Mutating a nanobody against a dirigent protein

The target was a dirigent protein from Oleeae: MHIFIQDEVGDANPTVWEVARSNITSTSPTSFGQVRVLDNLLTVGPDRNSQRVGRAQGLIAFADLQESTLTMNLNFVFTSGQYNGSTLCMLGRNPLGNQYRELAIVGGTGVF

The starting nanobody, numbered sequentially along its chain, was: QVQLQESGGGLVQAGGSLRLSCTASGRTSSIFVMGWFRQAPGKDREFVAAIKWSSGRTDNAGSVKGRFTISRDNAKNTVYLQMNSLKPEDTAVYYCAARFFFGSRREEDYQYWGQGTQVTVSS

Predicted complex (target, then binder):
């Protein structure tokens, strides 16, 4: 299964919002301590206009003092297509500077 | 780390054009979105335009829509801002910025910043 989380490039109505930061976040080279919540579109292909299948919802935080690295907890909520009504839960470490990143699927509901 | 270096700023008459460039170096494989912000004297820094690195999707602030075009050359790790029909109110320091993951047009979502390049539009 391949799904694509669509990002807002510069939307006036953002789907990603900062909800917290540390007093050091502004001067940290890794943005340490910034927390965002997001609700982003899931599609079957890389094109934003491809078939919509659901939403990626959850939180991300910069949680490494040395490198730009996110801790991520996202729920993939399927609202159409063959997985409609099911969810997947992703929880993991996303080291943004690495070429390859693997994050665990730690659970699911419905057909998962 | 990522380093960003702007170039192409300068003095131009109203109605003229400039093209700004921003070259990224360092751990550039993590770049998700490249953007331009600007700060006029005495004002807050504001979003100008952004481009998604992988797809080339763009968004522009309403104040520059139709006049400014952002583009990229992934092979050169470079983003461009073509500024046409320049007005005196476009006078500002223009900053290149990089965002490493999902975010918004707000400046706090951008992790790396260039030093800025001055654009001055005379009437």

Every structure and binding outcome described here was predicted by computation, and none was measured in an experiment.

1. The first candidate had valine in place of Ser30, tyrosine in place of Asp109 and tryptophan in place of Tyr110, and it came out level with the starting nanobody in the prediction. In CDR3, Asp109 had formed a salt bridge with the target's Arg36 while sitting near the like-charged Glu18. Tyrosine instead packed against both and Trp17, and hydrogen-bonded to the Glu18 backbone. Val30 only grazed the target, and Trp110 made no steady contact. Gains and losses may have cancelled, and the starting nanobody remained the working design.

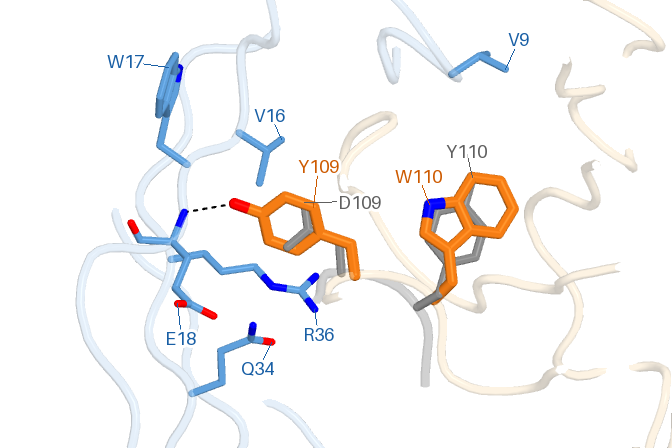
Tyrosine in place of Asp109 and tryptophan in place of Tyr110, with old side chains gray, new ones orange, and target residues including Trp17, Glu18 and Arg36 blue. Dashes in these pictures mark polar contacts in a single prediction; the text follows the consensus of the predictions, so the two can differ.

2. Methionine in place of Glu108 left the prediction about where it was. The glutamate had hydrogen-bonded through its backbone to the target's Gln34, whereas methionine only brushed Glu18, Gln34 and Arg36. The hydrophobic side chain apparently found little to hold there, and it was not kept.

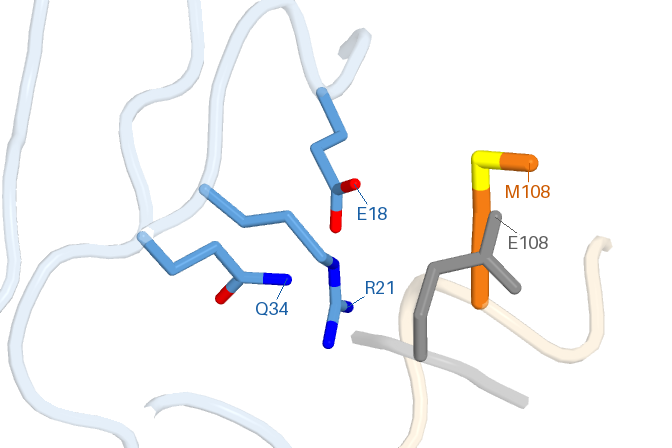
Methionine in place of Glu108, beside the target's Glu18, Arg21 and Gln34.

3. With proline in place of Ile51, the candidate came out behind the working design. This CDR2 isoleucine had scarcely reached the target's Val9, so its contacts did not explain the result, and the mutant could not be placed reliably. Proline lacks a backbone amide hydrogen and may have disturbed the nanobody's own strand.

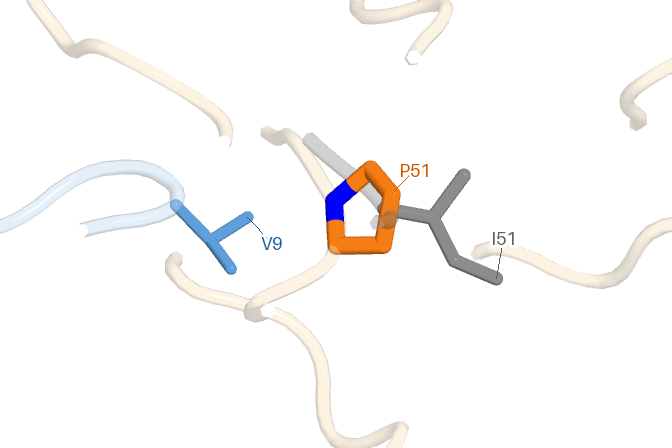
Proline in place of Ile51, laid onto the working design's pose near the target's Val9.

4. Leucine in place of Asp109 fell behind in the prediction. It removed the salt bridge to the target's Arg36, and no trustworthy complex emerged to show anything gained in return. Simply taking away the negative charge near the target's Glu18 was evidently not enough.

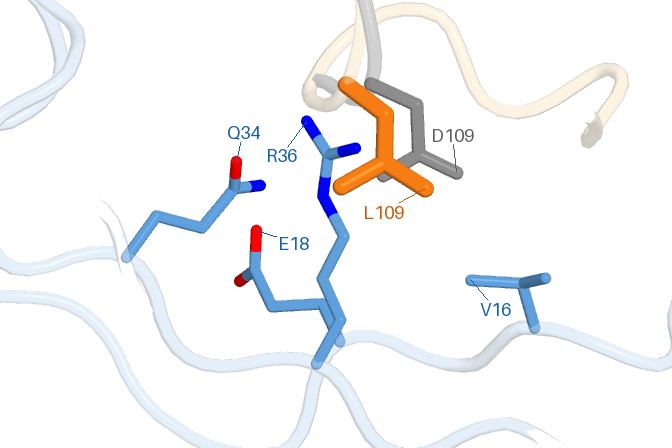
Leucine in place of Asp109, overlaid on the working design's pose with the target's Val16, Glu18, Gln34 and Arg36.

5. A candidate with phenylalanine in place of Arg106 came out behind. The arginine had lain against the target's Trp17 and donated a hydrogen bond to the backbone of Val16. A phenyl ring can pack but cannot make that bond, which may have mattered, although the mutant's binding geometry was too uncertain to tell.

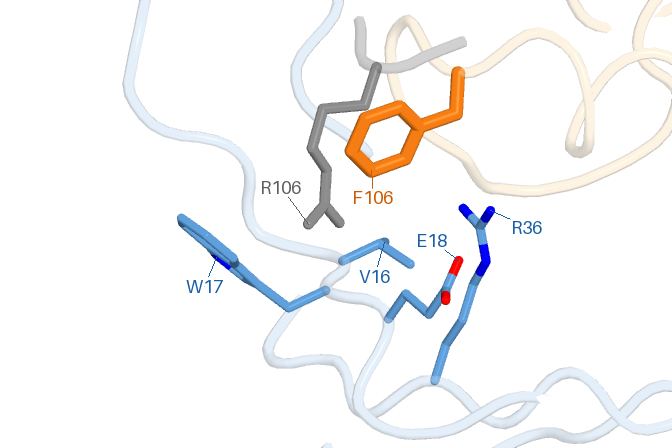
Phenylalanine in place of Arg106, with the target's Val16, Trp17, Glu18 and Arg36.

6. Lysine in place of Arg99 put the nanobody behind in the prediction. Arg99, in CDR3, had formed a salt bridge with the target's Asp7 and hydrogen bonds to the backbone of Glu8 and Val9. Lysine kept the charge yet gave no convincing complex, suggesting that this target loop needed arginine's broad guanidinium group, which can reach several acceptors at once.

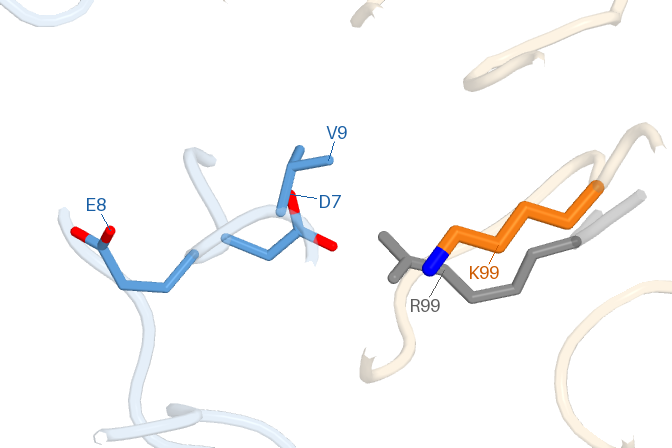
Lysine in place of Arg99, next to the target's Asp7, Glu8 and Val9.

7. Glycine in place of Ser30, lysine in place of Arg99 and valine in place of Phe100 together came out behind. Ser30 had only skimmed the target's Leu96 and Gly97, Arg99 had held the Asp7 loop, and Phe100 had rested on Ser68. The new arrangement was unresolved. Lysine had already been a setback alone, so little could be concluded about the other two mutations.

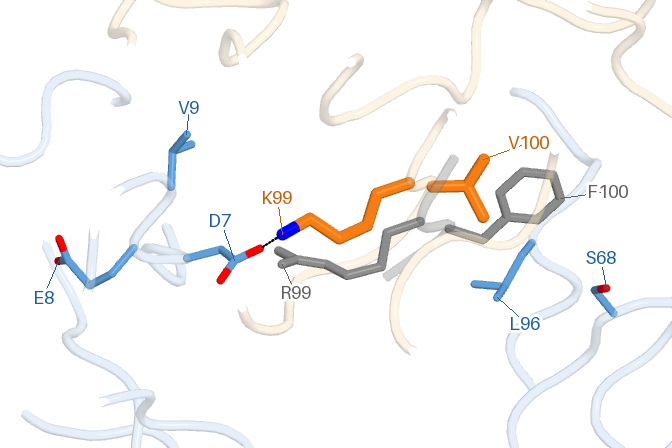
Lysine in place of Arg99 and valine in place of Phe100, with the target's Asp7, Glu8, Val9, Ser68 and Leu96.

8. Next was glutamate in place of Gly103, which the prediction placed behind the working design. The glycine's backbone had hydrogen-bonded to the target's Asp7. No dependable pose was found, but a side chain there could have crowded that close approach, and a negative one would have sat poorly beside the target's Asp7 and Glu8.

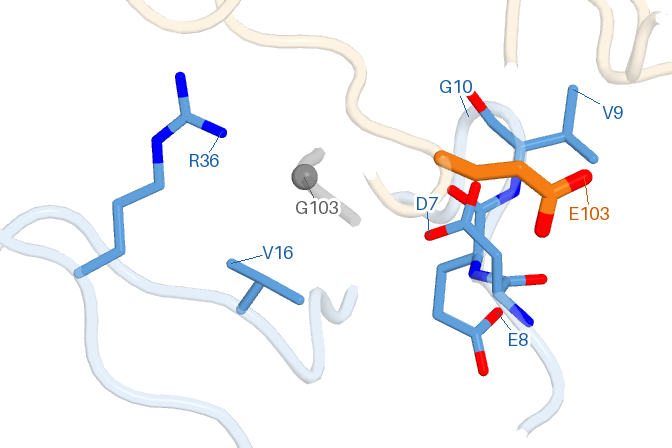
Glutamate in place of Gly103, superimposed on the working design's pose near the target's Asp7 to Gly10, Val16 and Arg36.

9. Threonine in place of Arg105 came out about even and was not carried forward. Arginine had stretched along the target's Gly10, Asp11 and Ala12 and hydrogen-bonded to the Gly10 backbone, while the shorter threonine kept only the packing on Gly10. Despite its long reach, this arginine seemed more dispensable than Arg99.

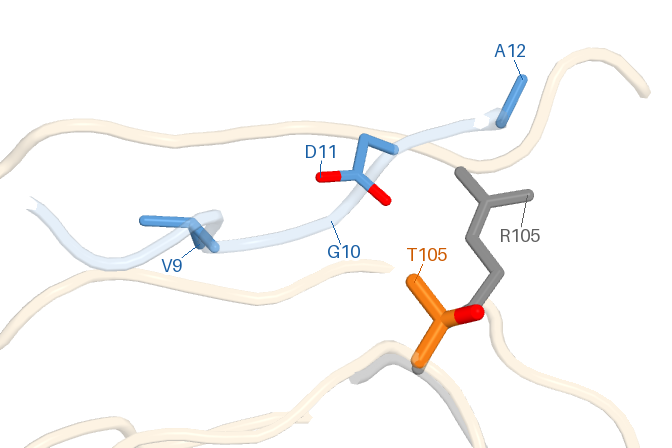
Threonine in place of Arg105, along the target's Val9, Gly10, Asp11 and Ala12.

10. With lysine in place of Phe32, the prediction was essentially unchanged, and the working design stayed as it was. The CDR1 ring had packed against the target's Asp7. Lysine formed no salt bridge with that aspartate and lay near the target's like-charged Arg101. The nanobody's Arg27 also lost its salt bridge to Glu67, while its Lys52 gained packing on Val9. These contacts did not readily explain the even result.

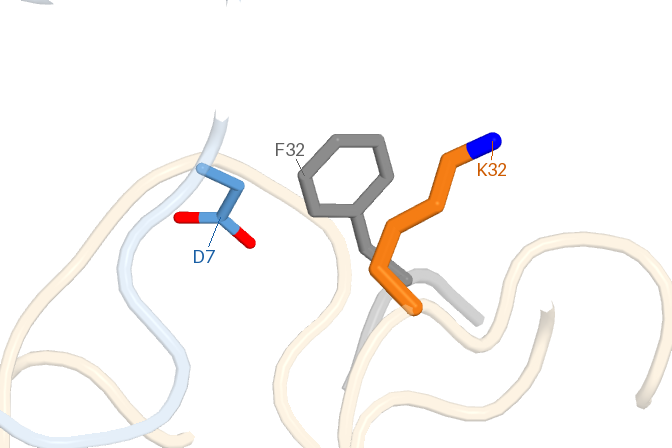
Lysine in place of Phe32, beside the target's Asp7.

11. Methionine in place of Asp109 came out far ahead in the prediction, and this candidate became the working design. Methionine packed across the target's Val16, Trp17, Glu18 and Arg36 and preserved the backbone hydrogen bond to Arg36. The salt bridge disappeared, as did the like-charge pairing with Glu18 and the bond from the nanobody's Arg106 to Val16, which was thus apparently not essential. Because leucine had fallen behind and tyrosine, among other mutations, had only drawn level, shape probably mattered as well as hydrophobicity. A flexible, unbranched chain may have fitted these strands best.

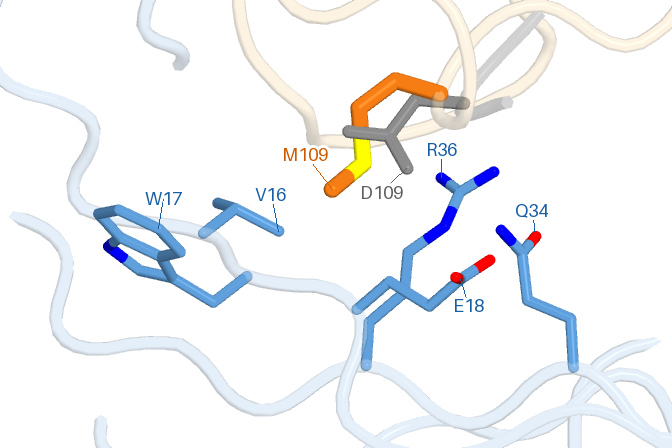
Methionine in place of Asp109, with the target's Val16, Trp17, Glu18, Gln34 and Arg36.

12. Arginine in place of Phe100 landed far behind the new working design. The phenylalanine had packed against the target's Ser68, near Phe62 and Leu96, and the mutant had no well-defined position on the target. A charged group was plausibly a poor substitute for a ring in that partly hydrophobic neighbourhood.

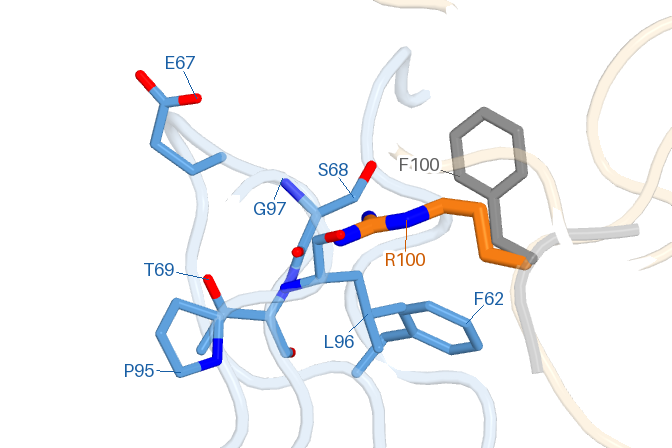
Arginine in place of Phe100, laid onto the working design's pose among target residues including Phe62, Glu67, Ser68 and Leu96.

13. This candidate combined glutamate in place of Arg57, alanine in place of Ser104 and tyrosine in place of Gln111, and it came out far behind. Arg57, in CDR2, had sat near the target's Arg48, so reversing its charge might have looked helpful, but it had also bonded to the Asp7 backbone and packed on Val9. Ser104 had touched the target's Pro14, and Gln111 had made only glancing contacts. With simultaneous mutations and no reliable structure, the loss could not be assigned to any one of them.

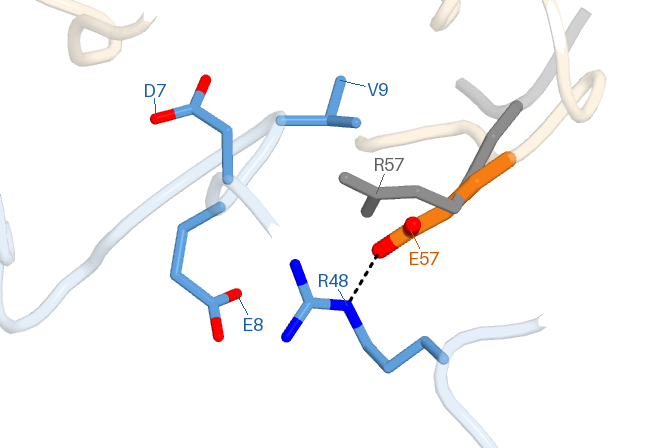
Glutamate in place of Arg57, with the target's Asp7, Glu8, Val9 and Arg48.

14. Isoleucine in place of Gly103 left the candidate far behind in the prediction. As with glutamate, no credible complex was obtained. Both a charged and a hydrophobic side chain had now fared poorly, pointing to limited room, or a need for glycine's flexibility, where the CDR3 backbone bonded to the target's Asp7.

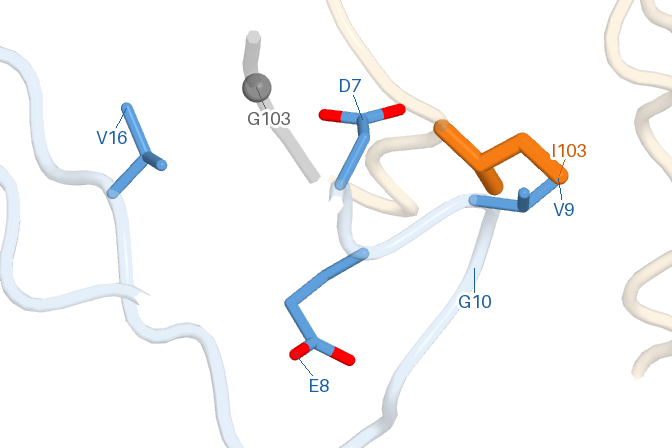
Isoleucine in place of Gly103, overlaid on the working design's pose with the target's Asp7 to Gly10 and Val16.

15. With tryptophan in place of Ser30, the candidate came out ahead, and the mutation joined Met109 in the working design. Serine had by then been resting on the target's Leu96, whereas the indole packed against the target's Thr30, Glu67 and Ser68. The nanobody's Tyr112 gained contact with Pro29, and its Ser29 lost a hydrogen bond to the Gly97 backbone. The large ring probably let CDR1 cover surface that smaller side chains could not reach.

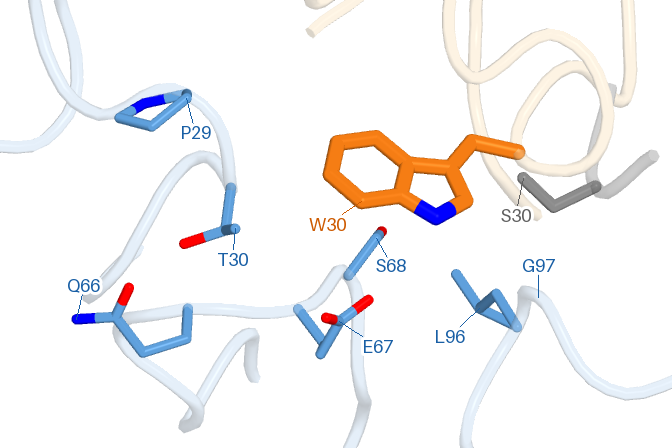
Tryptophan in place of Ser30, among target residues including Thr30, Glu67, Ser68 and Leu96.

16. Alanine in place of Phe101 came out far behind in the prediction. This CDR3 ring had covered a hydrophobic patch formed by the target's Ile60, Leu70, Met72 and Leu96. The mutant could not be positioned with confidence, but in this sequence, trimming the ring to a methyl group may have left the patch uncovered.

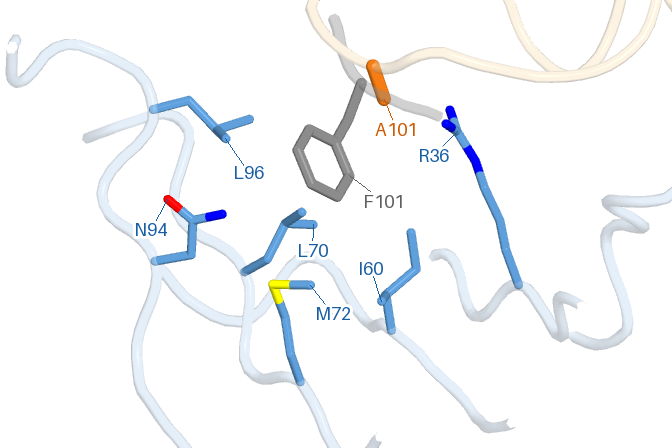
Alanine in place of Phe101, laid onto the working design's pose near target residues including Ile60, Leu70, Met72 and Leu96.

17. Serine in place of Asp59, alanine in place of Phe101 and asparagine in place of Gln111 together came out ahead, and all were kept. Asp59 had packed on the target's Val9 and Gly10 and bonded to the Asp11 backbone, while serine packed on Gly10 and bonded to its backbone. Asn111 hydrogen-bonded to the target's Ser31, which glutamine had merely brushed. Ala101 hardly touched the target, but the nanobody's Phe100 now reached Leu96, and its Phe102 covered Ile60, Leu70 and Met72. The neighbouring rings thus appeared to take over the patch. Why alanine was tolerated only in this company was unclear from the contacts, and neither accompanying mutation could be credited alone.

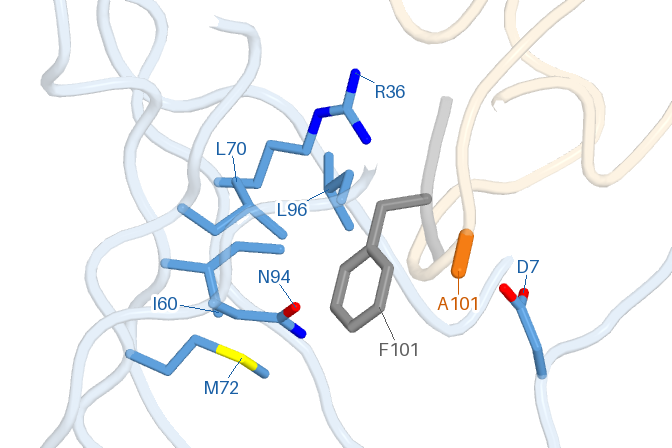
Alanine in place of Phe101, with target residues including Asp7, Arg36, Ile60, Leu70, Met72 and Leu96.

That last candidate was the best overall and came out far ahead of the starting nanobody in predicted binding, with a confidently modelled interface. It carried Trp30, Ser59, Ala101, Met109 and Asn111, and its sequence was: QVQLQESGGGLVQAGGSLRLSCTASGRTSWIFVMGWFRQAPGKDREFVAAIKWSSGRTSNAGSVKGRFTISRDNAKNTVYLQMNSLKPEDTAVYYCAARFAFGSRREEMYNYWGQGTQVTVSS

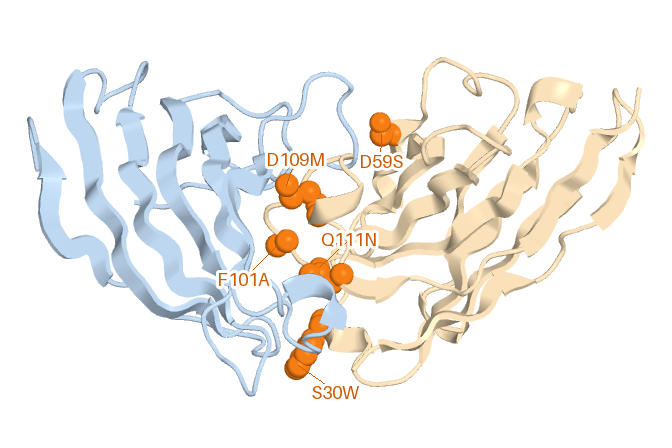
The whole final complex, with the target pale blue, the nanobody pale orange and the side chains that differ from the start as orange spheres.

Against this target, the predictions favored an interface carried mainly by CDR3. The clearest gains came from a flexible, hydrophobic methionine at nanobody position 109, lying across the target's Val16 to Glu18 and Arg36, and from a large aromatic side chain at position 30 in CDR1. They also favored keeping arginine at 99 against the target's Asp7 loop, glycine at 103, arginine at 106 beside the target's Trp17, and phenylalanine at 100. Aromatic cover of the target's Ile60, Leu70 and Met72 persisted from start to finish, supplied first by Phe101 and finally by Phe102. Short polar side chains at 59 and 111 were favored as part of a combination, while positions 32, 105 and 108 each tolerated the one substitution tried.

The predictions disfavored proline at 51, lysine at 99, arginine at 100, bulky side chains at 103, phenylalanine at 106 and leucine at 109. They also disfavored removing the ring at 101 on its own, a mutation that was accepted only alongside Ser59 and Asn111.